# Nanobody replacements against a DUF5615 domain-containing protein

Target, a DUF5615 domain-containing protein from the Patescibacteria group: MAPKRRRYRFKLLLDENFPSRKKLVRLNNRYDVKHITEDVGLSGISDAKVCAYAKKEQRILVTFNVKHFRNQHFITSSFGIIGVSTNFTNDQIDKKLSSFLSKKTPNILRRRYHYIRSD

Starting nanobody, numbered sequentially along the chain: QVQLVESGGGLAQAGGSLRLSCAASGRLSGILNMAWFRQPPGKEREFVAAGSLRRDRTYYADSVKGRFTISRDNAKNTVYLQMNSLKPEDTAVYYCAALSSSSYRESSAVDYWGQGTQVTVSS

Co-folded model of the target and the binder:
Amino acid sequence: MAPKRRRYRFKLLLDENFPSRKKLVRLNNRYDVKHITEDVGLSGISDAKVCAYAKKEQRILVTFNVKHFRNQHFITSSFGIIGVSTNFTNDQIDKKLSSFLSKKTPNILRRRYHYIRSD
Amino acid sequence: QVQLVESGGGLAQAGGSLRLSCAASGRLSGILNMAWFRQPPGKEREFVAAGSLRRDRTYYADSVKGRFTISRDNAKNTVYLQMNSLKPEDTAVYYCAALSSSSYRESSAVDYWGQGTQVTVSS
């Protein structure tokens, strides 16, 4: 019959310029990950519409677009936002993001902004 | 502080080709998309094409799909627009655009504009 759905601690939405979930194997194996373009089929939509979609789907938005999404308006209109430095390789993103999430609960990330930097 | 300089505009015959270049310089960190817009005579600026700087993804307005190709040379920080099968309705000032948002179809989301280059296509 239908396969048993795994319960995930986090549901994530990767922003359009973020690597696909297939490039982030550790993250994709541990959490419910969708990419807004590759999995949802949305491209070129406004930042407000990205946040609204993430909130509707109860997904934490993961993005390189720290300039715009650190704005309080977008944070409160989303389900939570993780900004990631563009200075990382895909493998570094996979490891660092997975490690960060392993130490967090959904309530800590909900409606907040967190930034993952190379320091 | 990003500077964008377009070149390669000019006069073309219908059915001809032109290649536009956009050289980017300055503080490029945080720019995630490059795009081309155009402003036809008497009309508002409209989206033409966009490319992601971190992914091999390109996007086109329906009116240019299959005729225009956006590409880039990361070593030169340069974005190109190859325009083939040109039509008189392609006549416009073409603008290079840089943005950190994925809203590359909206001119209001553009962070930096070039000065524009004129393309004129005669019958």
């Amino acid at each position: 019959m239908a396969p048993k759905r795994r319960r995930y601690r986090f549901k994530l939405l990767l922003d359009e310029n973020f690597p696909s979930r297939k490039k982030l194997v550790r993250l994709n194996n541990r959490y419910d990950v969708k990419h807004i373009t590759e999995d949802v089929g949305l491209s070129g939509i406004s930042d407000a519409k990205v946040c609204a979609y993430a909130k509707k789907e109860q997904r934490i938005l993961v993005t390189f677009n720290v300039k715009h999404f650190r704005n309080q308006h977008f944070i409160t209109s989303s389900f939570g936002i993780i900004g990631v430095s563009t200075n990382f390789t895909n493998d570094q993103i996979d490891k660092k993001l997975s490690s960060f999430l392993s130490k967090k609960t959904p309530n800590i990330l909900r409606r907040r902004y967190h930034y993952i930097r190379s320091d | 502080q990003v500077q964008l300089v377009e070149s390669g505009g000019g006069l073309a015959q219908a059915g001809g080709s032109l290649r536009l270049s956009c050289a980017a310089s300055g503080r490029l960190s945080g720019i995630l998309n490059m795009a081309w817009f155009r402003q036809p005579p008497g009309k508002e600026r409209e989206f033409v094409a966009a490319g992601s700087l971190r992914r091999d993804r390109t996007y086109y307005a329906d009116s240019v799909k299959g005729r225009f190709t956006i590409s880039r040379d990361n070593a030169k920080n340069t974005v190109y627009l190859q325009m083939n099968s040109l039509k008189p309705e392609d006549t416009a000032v073409y603008y290079c655009a840089a943005l950190s948002s994925s809203s590359y179809r909206e001119s209001s989301a553009v962070d930096y504009w070039g000065q524009g280059t004129q393309v004129t296509v005669s019958s």

All structures and binding effects described here were inferred by computation, not observed in experiments.

## 1. N33Y/A109S

In the starting nanobody, N33 in CDR1 hydrogen-bonded to target N17, while A109 in CDR3 had no lasting contact. Replacing both was expected to hurt binding greatly, so the starting design remained the parent sequence.

Y33 kept a bond to target N17 and packed against it, and S109 only grazed target H68. Binder S102 lost its contacts with target E16 and N17, suggesting that the new ring crowded its neighbours.

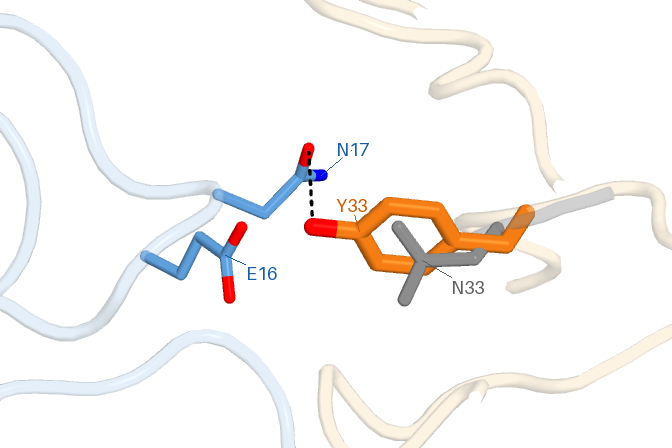
N33Y beside target E16 and N17, with the old side chain in gray, the new one in orange and target residues in blue. The close-ups each come from a single predicted structure, whose polar contacts are dashed; the text goes by what most predictions agree on, which may be fewer bonds.

## 2. S101E/R105G

In CDR3, S101 hydrogen-bonded to target D47, and R105 to the backbone of target S43. This candidate was expected to hurt severely and was dropped.

It could not be placed reliably on the target. An acid near target D47 may have been repelled, and glycine may have loosened the loop.

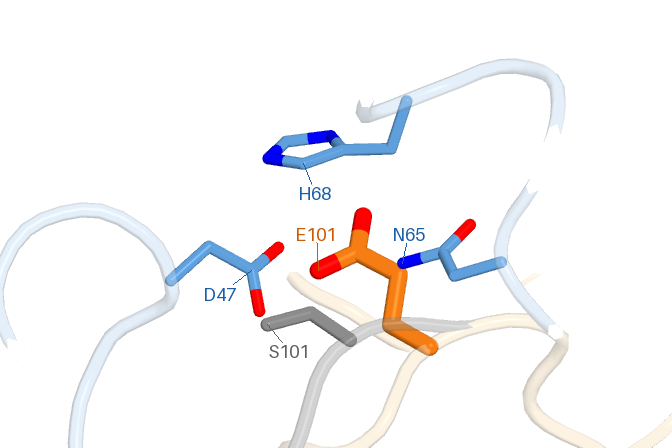
S101E with target D47, N65 and H68.

## 3. S101V

A lone replacement removed the binder hydroxyl that bonded to target D47. It was expected to hurt substantially, and S101 stayed.

V101 leaned against target H68, while binder S103 lost its bond to the backbone of target D47. A branched, nonpolar side chain probably fitted this polar spot poorly and shifted the loop.

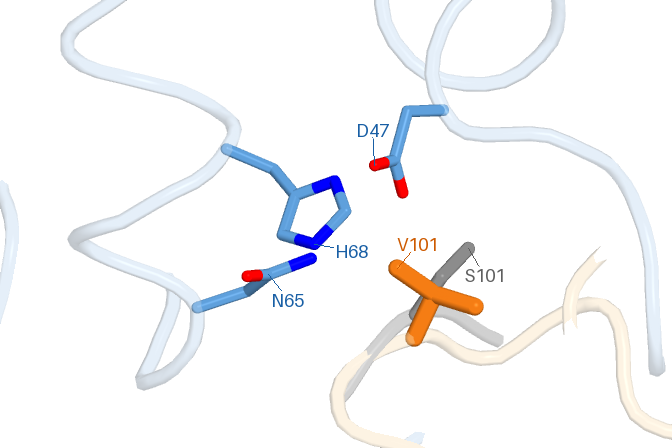
S101V with target D47, N65 and H68.

## 4. S100K/S101D

Binder S100 hydrogen-bonded to target N65 and H68, and S101 to target D47. The two replacements were expected to hurt badly and were discarded.

No dependable binding arrangement emerged. Like-charge repulsion was plausible for either: lysine near target K67, or aspartate near target D47.

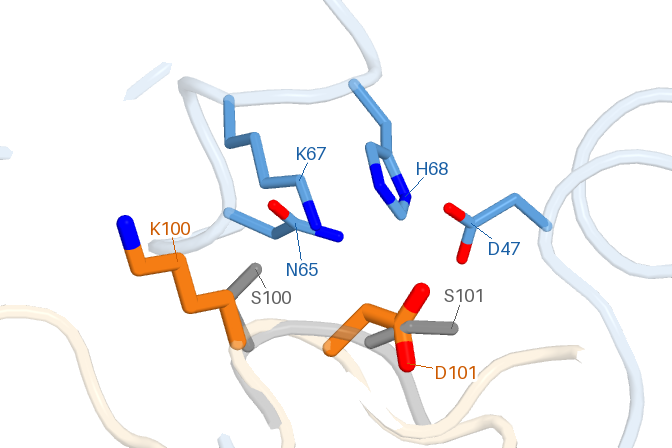
S100K/S101D with target D47, N65, K67 and H68.

## 5. R54I/S102Y

R54 in CDR2 lay against target F64 and T86 and bonded to the latter's backbone. S102 in CDR3 touched target E16 and bonded to target N17. Changing the pair was expected to hurt heavily, leaving the parent sequence in place.

The candidate's position on the target was uncertain, so the lost polar groups and the added bulk could not be told apart as causes.

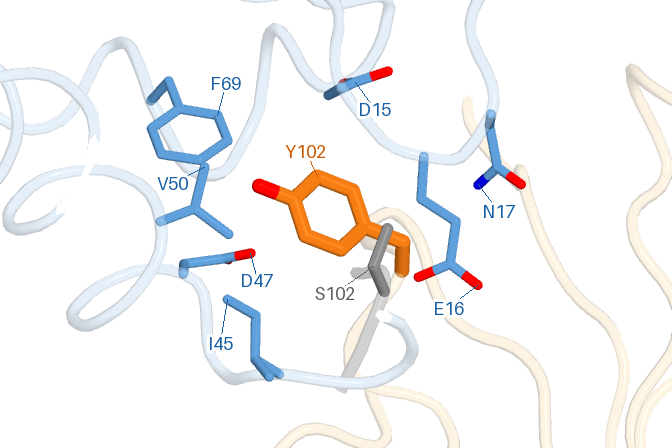
S102Y with target D15, E16, N17, I45, D47, V50 and F69.

## 6. L32H/Y104L

L32 in CDR1 packed against target N17, F64 and N65. Y104 in CDR3 rested on target E16 and G44, hydrogen-bonding to the E16 side chain and the G44 backbone. The candidate was expected to hurt by a wide margin and was set aside.

The model found no convincing placement. Histidine may have been too polar beside target F64, and leucine lacked tyrosine's ring and hydroxyl.

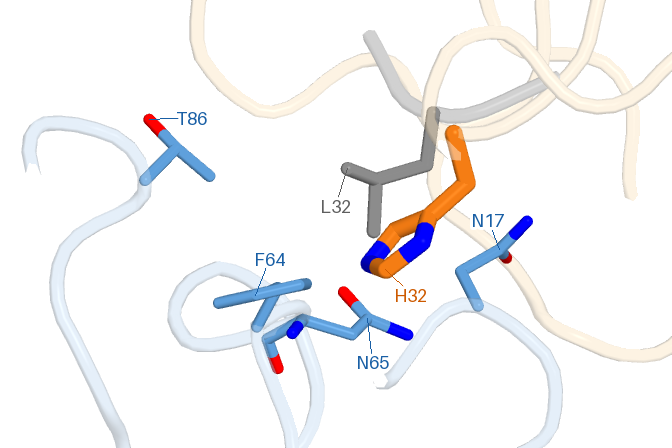
L32H, laid onto the earlier design's pose, with target N17, F64, N65 and T86.

## 7. S102H/R105Y

Rings replaced binder S102, which contacted target E16 and N17, and R105, which bonded to the backbone of target S43. Together they were expected to hurt sharply, and neither was kept.

Without a reliable model of the complex, crowding around CDR3 was only a possible explanation.

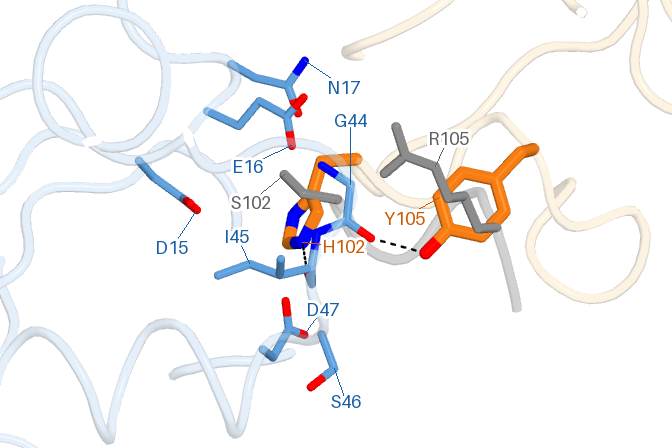
S102H/R105Y with target D15, E16, N17, G44, I45, S46 and D47.

## 8. G30D/R55N

G30 in CDR1 made no persistent contact. R55 in CDR2 bonded to target H35 and the backbones of E16 and F18, packed on target N17 and E38, and formed a salt bridge with E38. The replacements were expected to help, and this candidate became the parent sequence.

D30 also stayed clear of the target, and N55 retained just the bond to the target E16 backbone. Target N17 gained a bond from the backbone of binder L32 and packing from binder R54, while binder S101 let go of target D47. The shorter side chain at 55 may have let the loops settle around target N17, although a contribution from D30 could not be excluded.

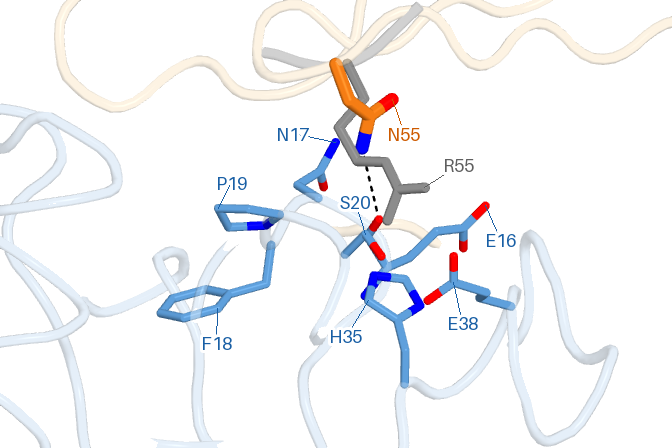
R55N with target E16, N17, F18, P19, S20, H35 and E38.

## 9. R105L

In the new parent sequence, R105 bonded to both the side chain and backbone of target S43. Leucine here was expected to help, and it was carried forward.

L105 packed on target G44, and their backbones hydrogen-bonded. Elsewhere, binder N55 reached the target F18 backbone and binder R57 engaged target H35, although binder Y59 and S102 lost their bonds to target E16 and N17, respectively. Glycine leaves its backbone exposed, and a compact nonpolar neighbour probably covered it better than a flexible, charged one.

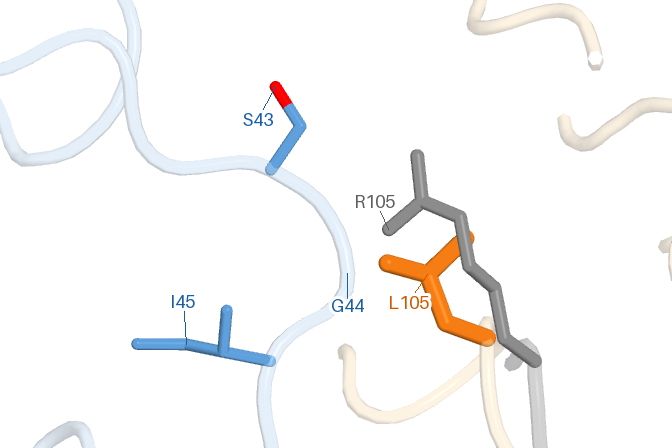
R105L with target S43, G44 and I45.

## 10. Y104R

Binder Y104 lay across target E16, S43 and G44, bonding to E16 and, through both side chain and backbone, to the G44 backbone. Arginine was expected to hurt greatly, so tyrosine was retained.

R104 formed a salt bridge with target E16, bonded to target S43 and kept the backbone pairing with target G44. However, it no longer packed on target E16 or S43, and binder L32, R54 and N55 lost contacts around target E16 and N17. A complementary charge apparently could not replace the fit of the flat ring.

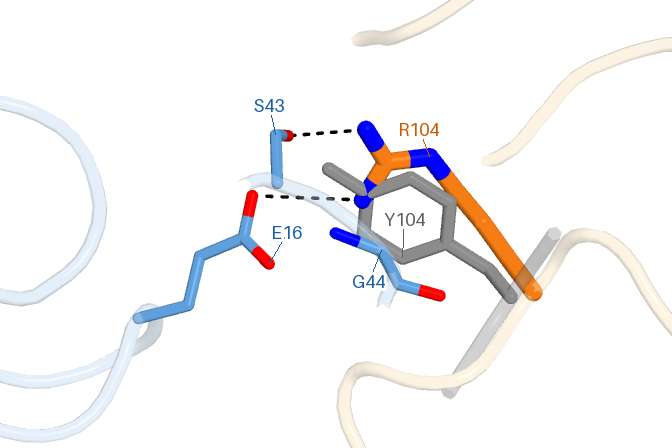
Y104R with target E16, S43 and G44.

## 11. N55R/L105R

Binder N55 bonded to the backbone of target E16, N17 and F18, while L105 paired with target G44. Restoring both arginines was expected to hurt, and the parent sequence stood.

R55 regained its salt bridge with target E38, and R105 its bond to the target S43 backbone. The position 105 pairing with target G44 disappeared, as did the bond from the binder L32 backbone to target N17. These close backbone contacts seemed more valuable than the arginines' reach.

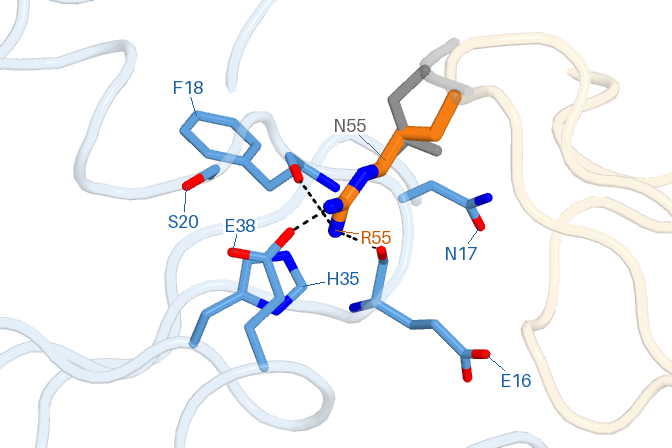
N55R with target E16, N17, F18, S20, H35 and E38.

## 12. S102Y/L105R

Binder S102 touched target E16, and L105 packed and paired with target G44. This combination was expected to hurt and was not adopted.

Y102 bonded to target D15 and T63 and packed against target D15, E16, V50, N65 and F69. Yet binder S103 lost its bonds to the backbones of target I45 and D47, and R105 returned to target S43. Since candidate 9 had already favored leucine at 105, the tyrosine's own effect remained unclear.

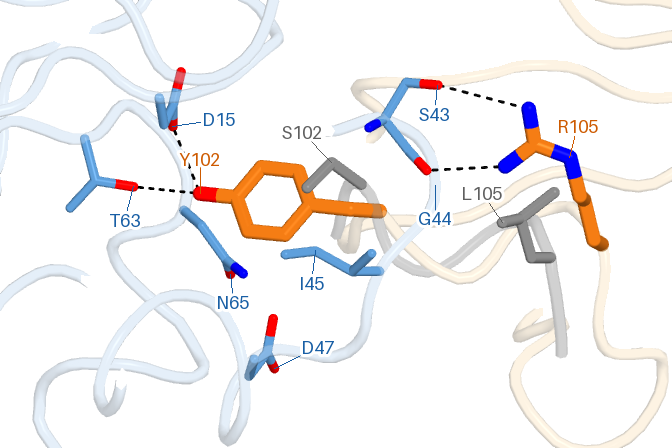
S102Y/L105R with target D15, S43, G44, I45, D47, T63 and N65.

## 13. N33F

Phenylalanine replaced the binder amide that hydrogen-bonded to target N17. On its own, this was expected to hurt severely, and N33 was kept.

F33 packed on target E16 and N17 without bonding, and binder N55 and S102 lost contacts with target E16. Tyrosine had preserved a bond here in candidate 1, which also fared badly, so ring size was the likelier shared problem.

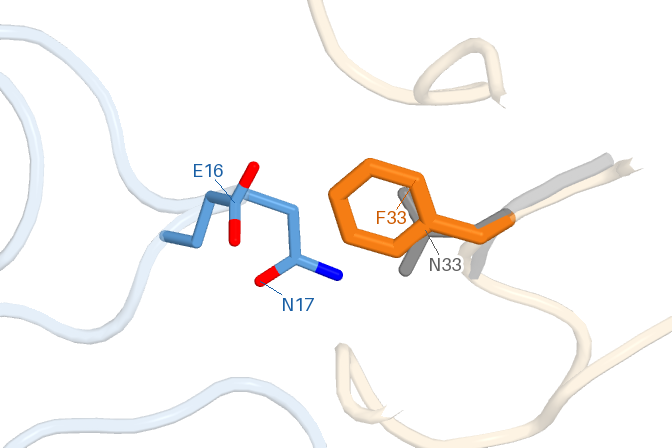
N33F with target E16 and N17.

## 14. R54I/L105R

Binder R54 packed against target N17, F64 and T86, and L105 against target G44. The candidate was expected to hurt, so the parent sequence was unchanged.

I54 kept target F64 and T86 but lost N17, while R105 still touched target G44 without the backbone pairing. Binder L32 and N55 also lost bonds to the target E16–F18 stretch. A looser hold there may have mattered, though R105 alone could have accounted for the decline.

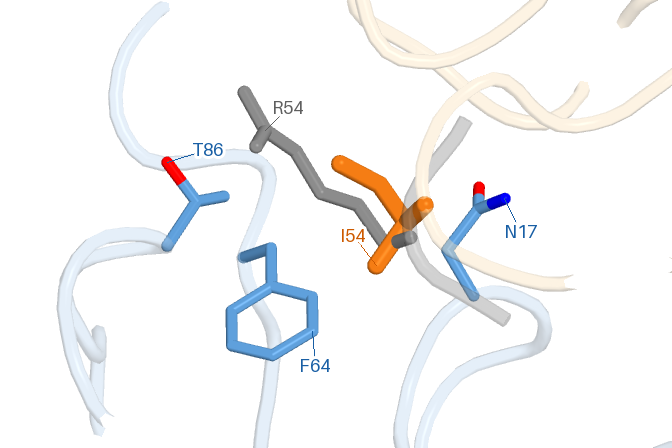
R54I with target N17, F64 and T86.

## 15. S52Y/R54Y

In CDR2, S52 hydrogen-bonded to target N17, and R54 lay against target N17, F64 and T86. Two tyrosines were expected to hurt substantially and were rejected.

Y52 bonded to target E16 and packed on E16 and N17, while Y54 touched only target F64 and T86. Target N17 lost its hydrogen bonds to binder positions 32, 33 and 52. The added bulk probably disrupted the polar cradle around it.

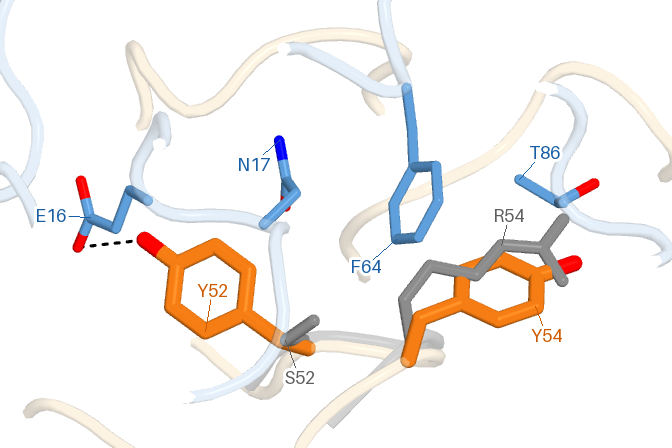
S52Y/R54Y with target E16, N17, F64 and T86.

## 16. R54T/R57N

Binder R54 packed on target N17, F64 and T86. R57, also in CDR2, bonded to target H35 and the F18 backbone, packed on target H35 and T37, and formed a salt bridge with target E38. Shortening both was expected to help, making this the parent sequence.

T54 bonded to the target N17 backbone while still touching target F64, and N57 bonded to the target E16 backbone. Short polar side chains may have met this exposed backbone at less cost in flexibility than arginines, though neither replacement was tried alone.

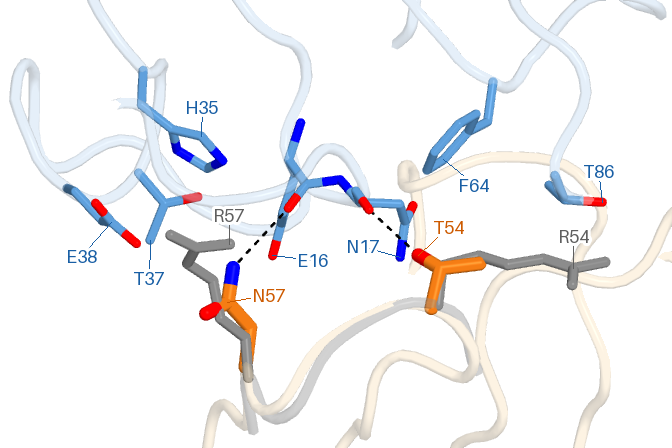
R54T/R57N with target E16, N17, H35, T37, E38, F64 and T86.

## 17. L32T/Y104V

Binder L32 packed on target F64 and N65 and bonded through its backbone to target N17. Y104 covered target E16, S43 and G44, bonding to E16 and G44. The smaller replacements were expected to hurt heavily and were not kept.

No trustworthy complex was obtained. Both changes plausibly removed packing surface, and valine could not supply tyrosine's side-chain hydrogen bonds.

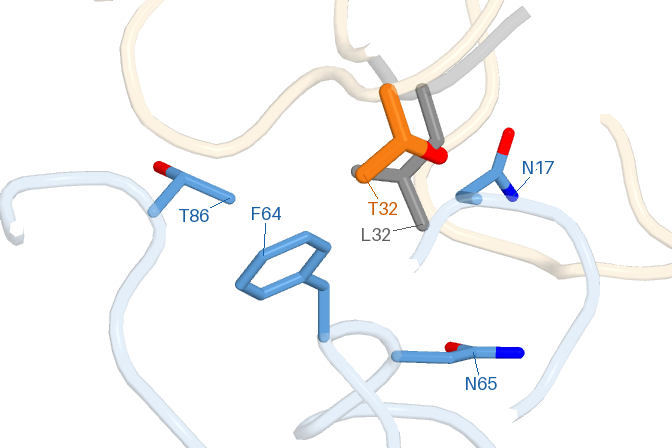
L32T with target N17, F64, N65 and T86.

## The resulting design and the target's preferences

Candidate 16, carrying G30D/R54T/R55N/R57N/R105L, was the best overall. It had a confidently modelled interface and was predicted to bind far better than the starting design.

Final nanobody: QVQLVESGGGLAQAGGSLRLSCAASGRLSDILNMAWFRQPPGKEREFVAAGSLTNDNTYYADSVKGRFTISRDNAKNTVYLQMNSLKPEDTAVYYCAALSSSSYLESSAVDYWGQGTQVTVSS

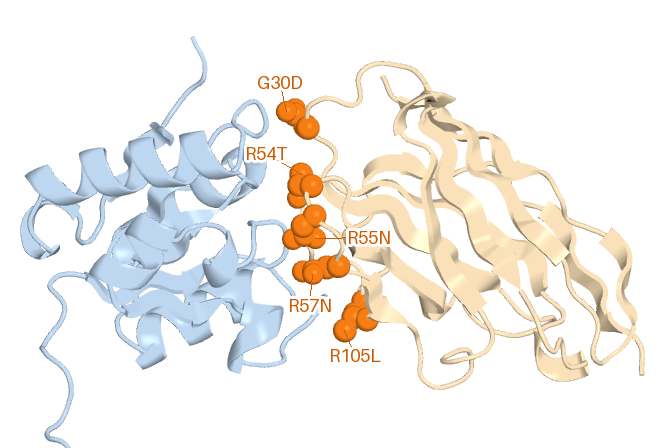
The whole final complex, with the target in pale blue, the binder in pale orange and side chains that differ from the start as orange spheres.

The predictions favored small polar side chains around the target's E16–F18 loop. Binder N33 and S52 bonded to target N17, while T54, N55 and N57 bonded to the loop's backbone. Binder L32 added a backbone bond to target N17 and a nonpolar surface against target F64 and N65.

Along the target's S43–D47 stretch, they favored serine at binder 103 for hydrogen bonding, tyrosine at 104 to span target E16 and G44, and leucine at 105 to pack and pair with target G44. Binder Y59 rested on target S43. Serines at binder 100–102 were never bettered, although most alternatives there came paired with other replacements.

The predictions argued against rings at binder 33, paired tyrosines at 52 and 54, valine at 101 and giving up Y104. Salt bridges to target E16 or E38 did not by themselves mark a better design; a close fit to the target's exposed backbone appeared to matter more.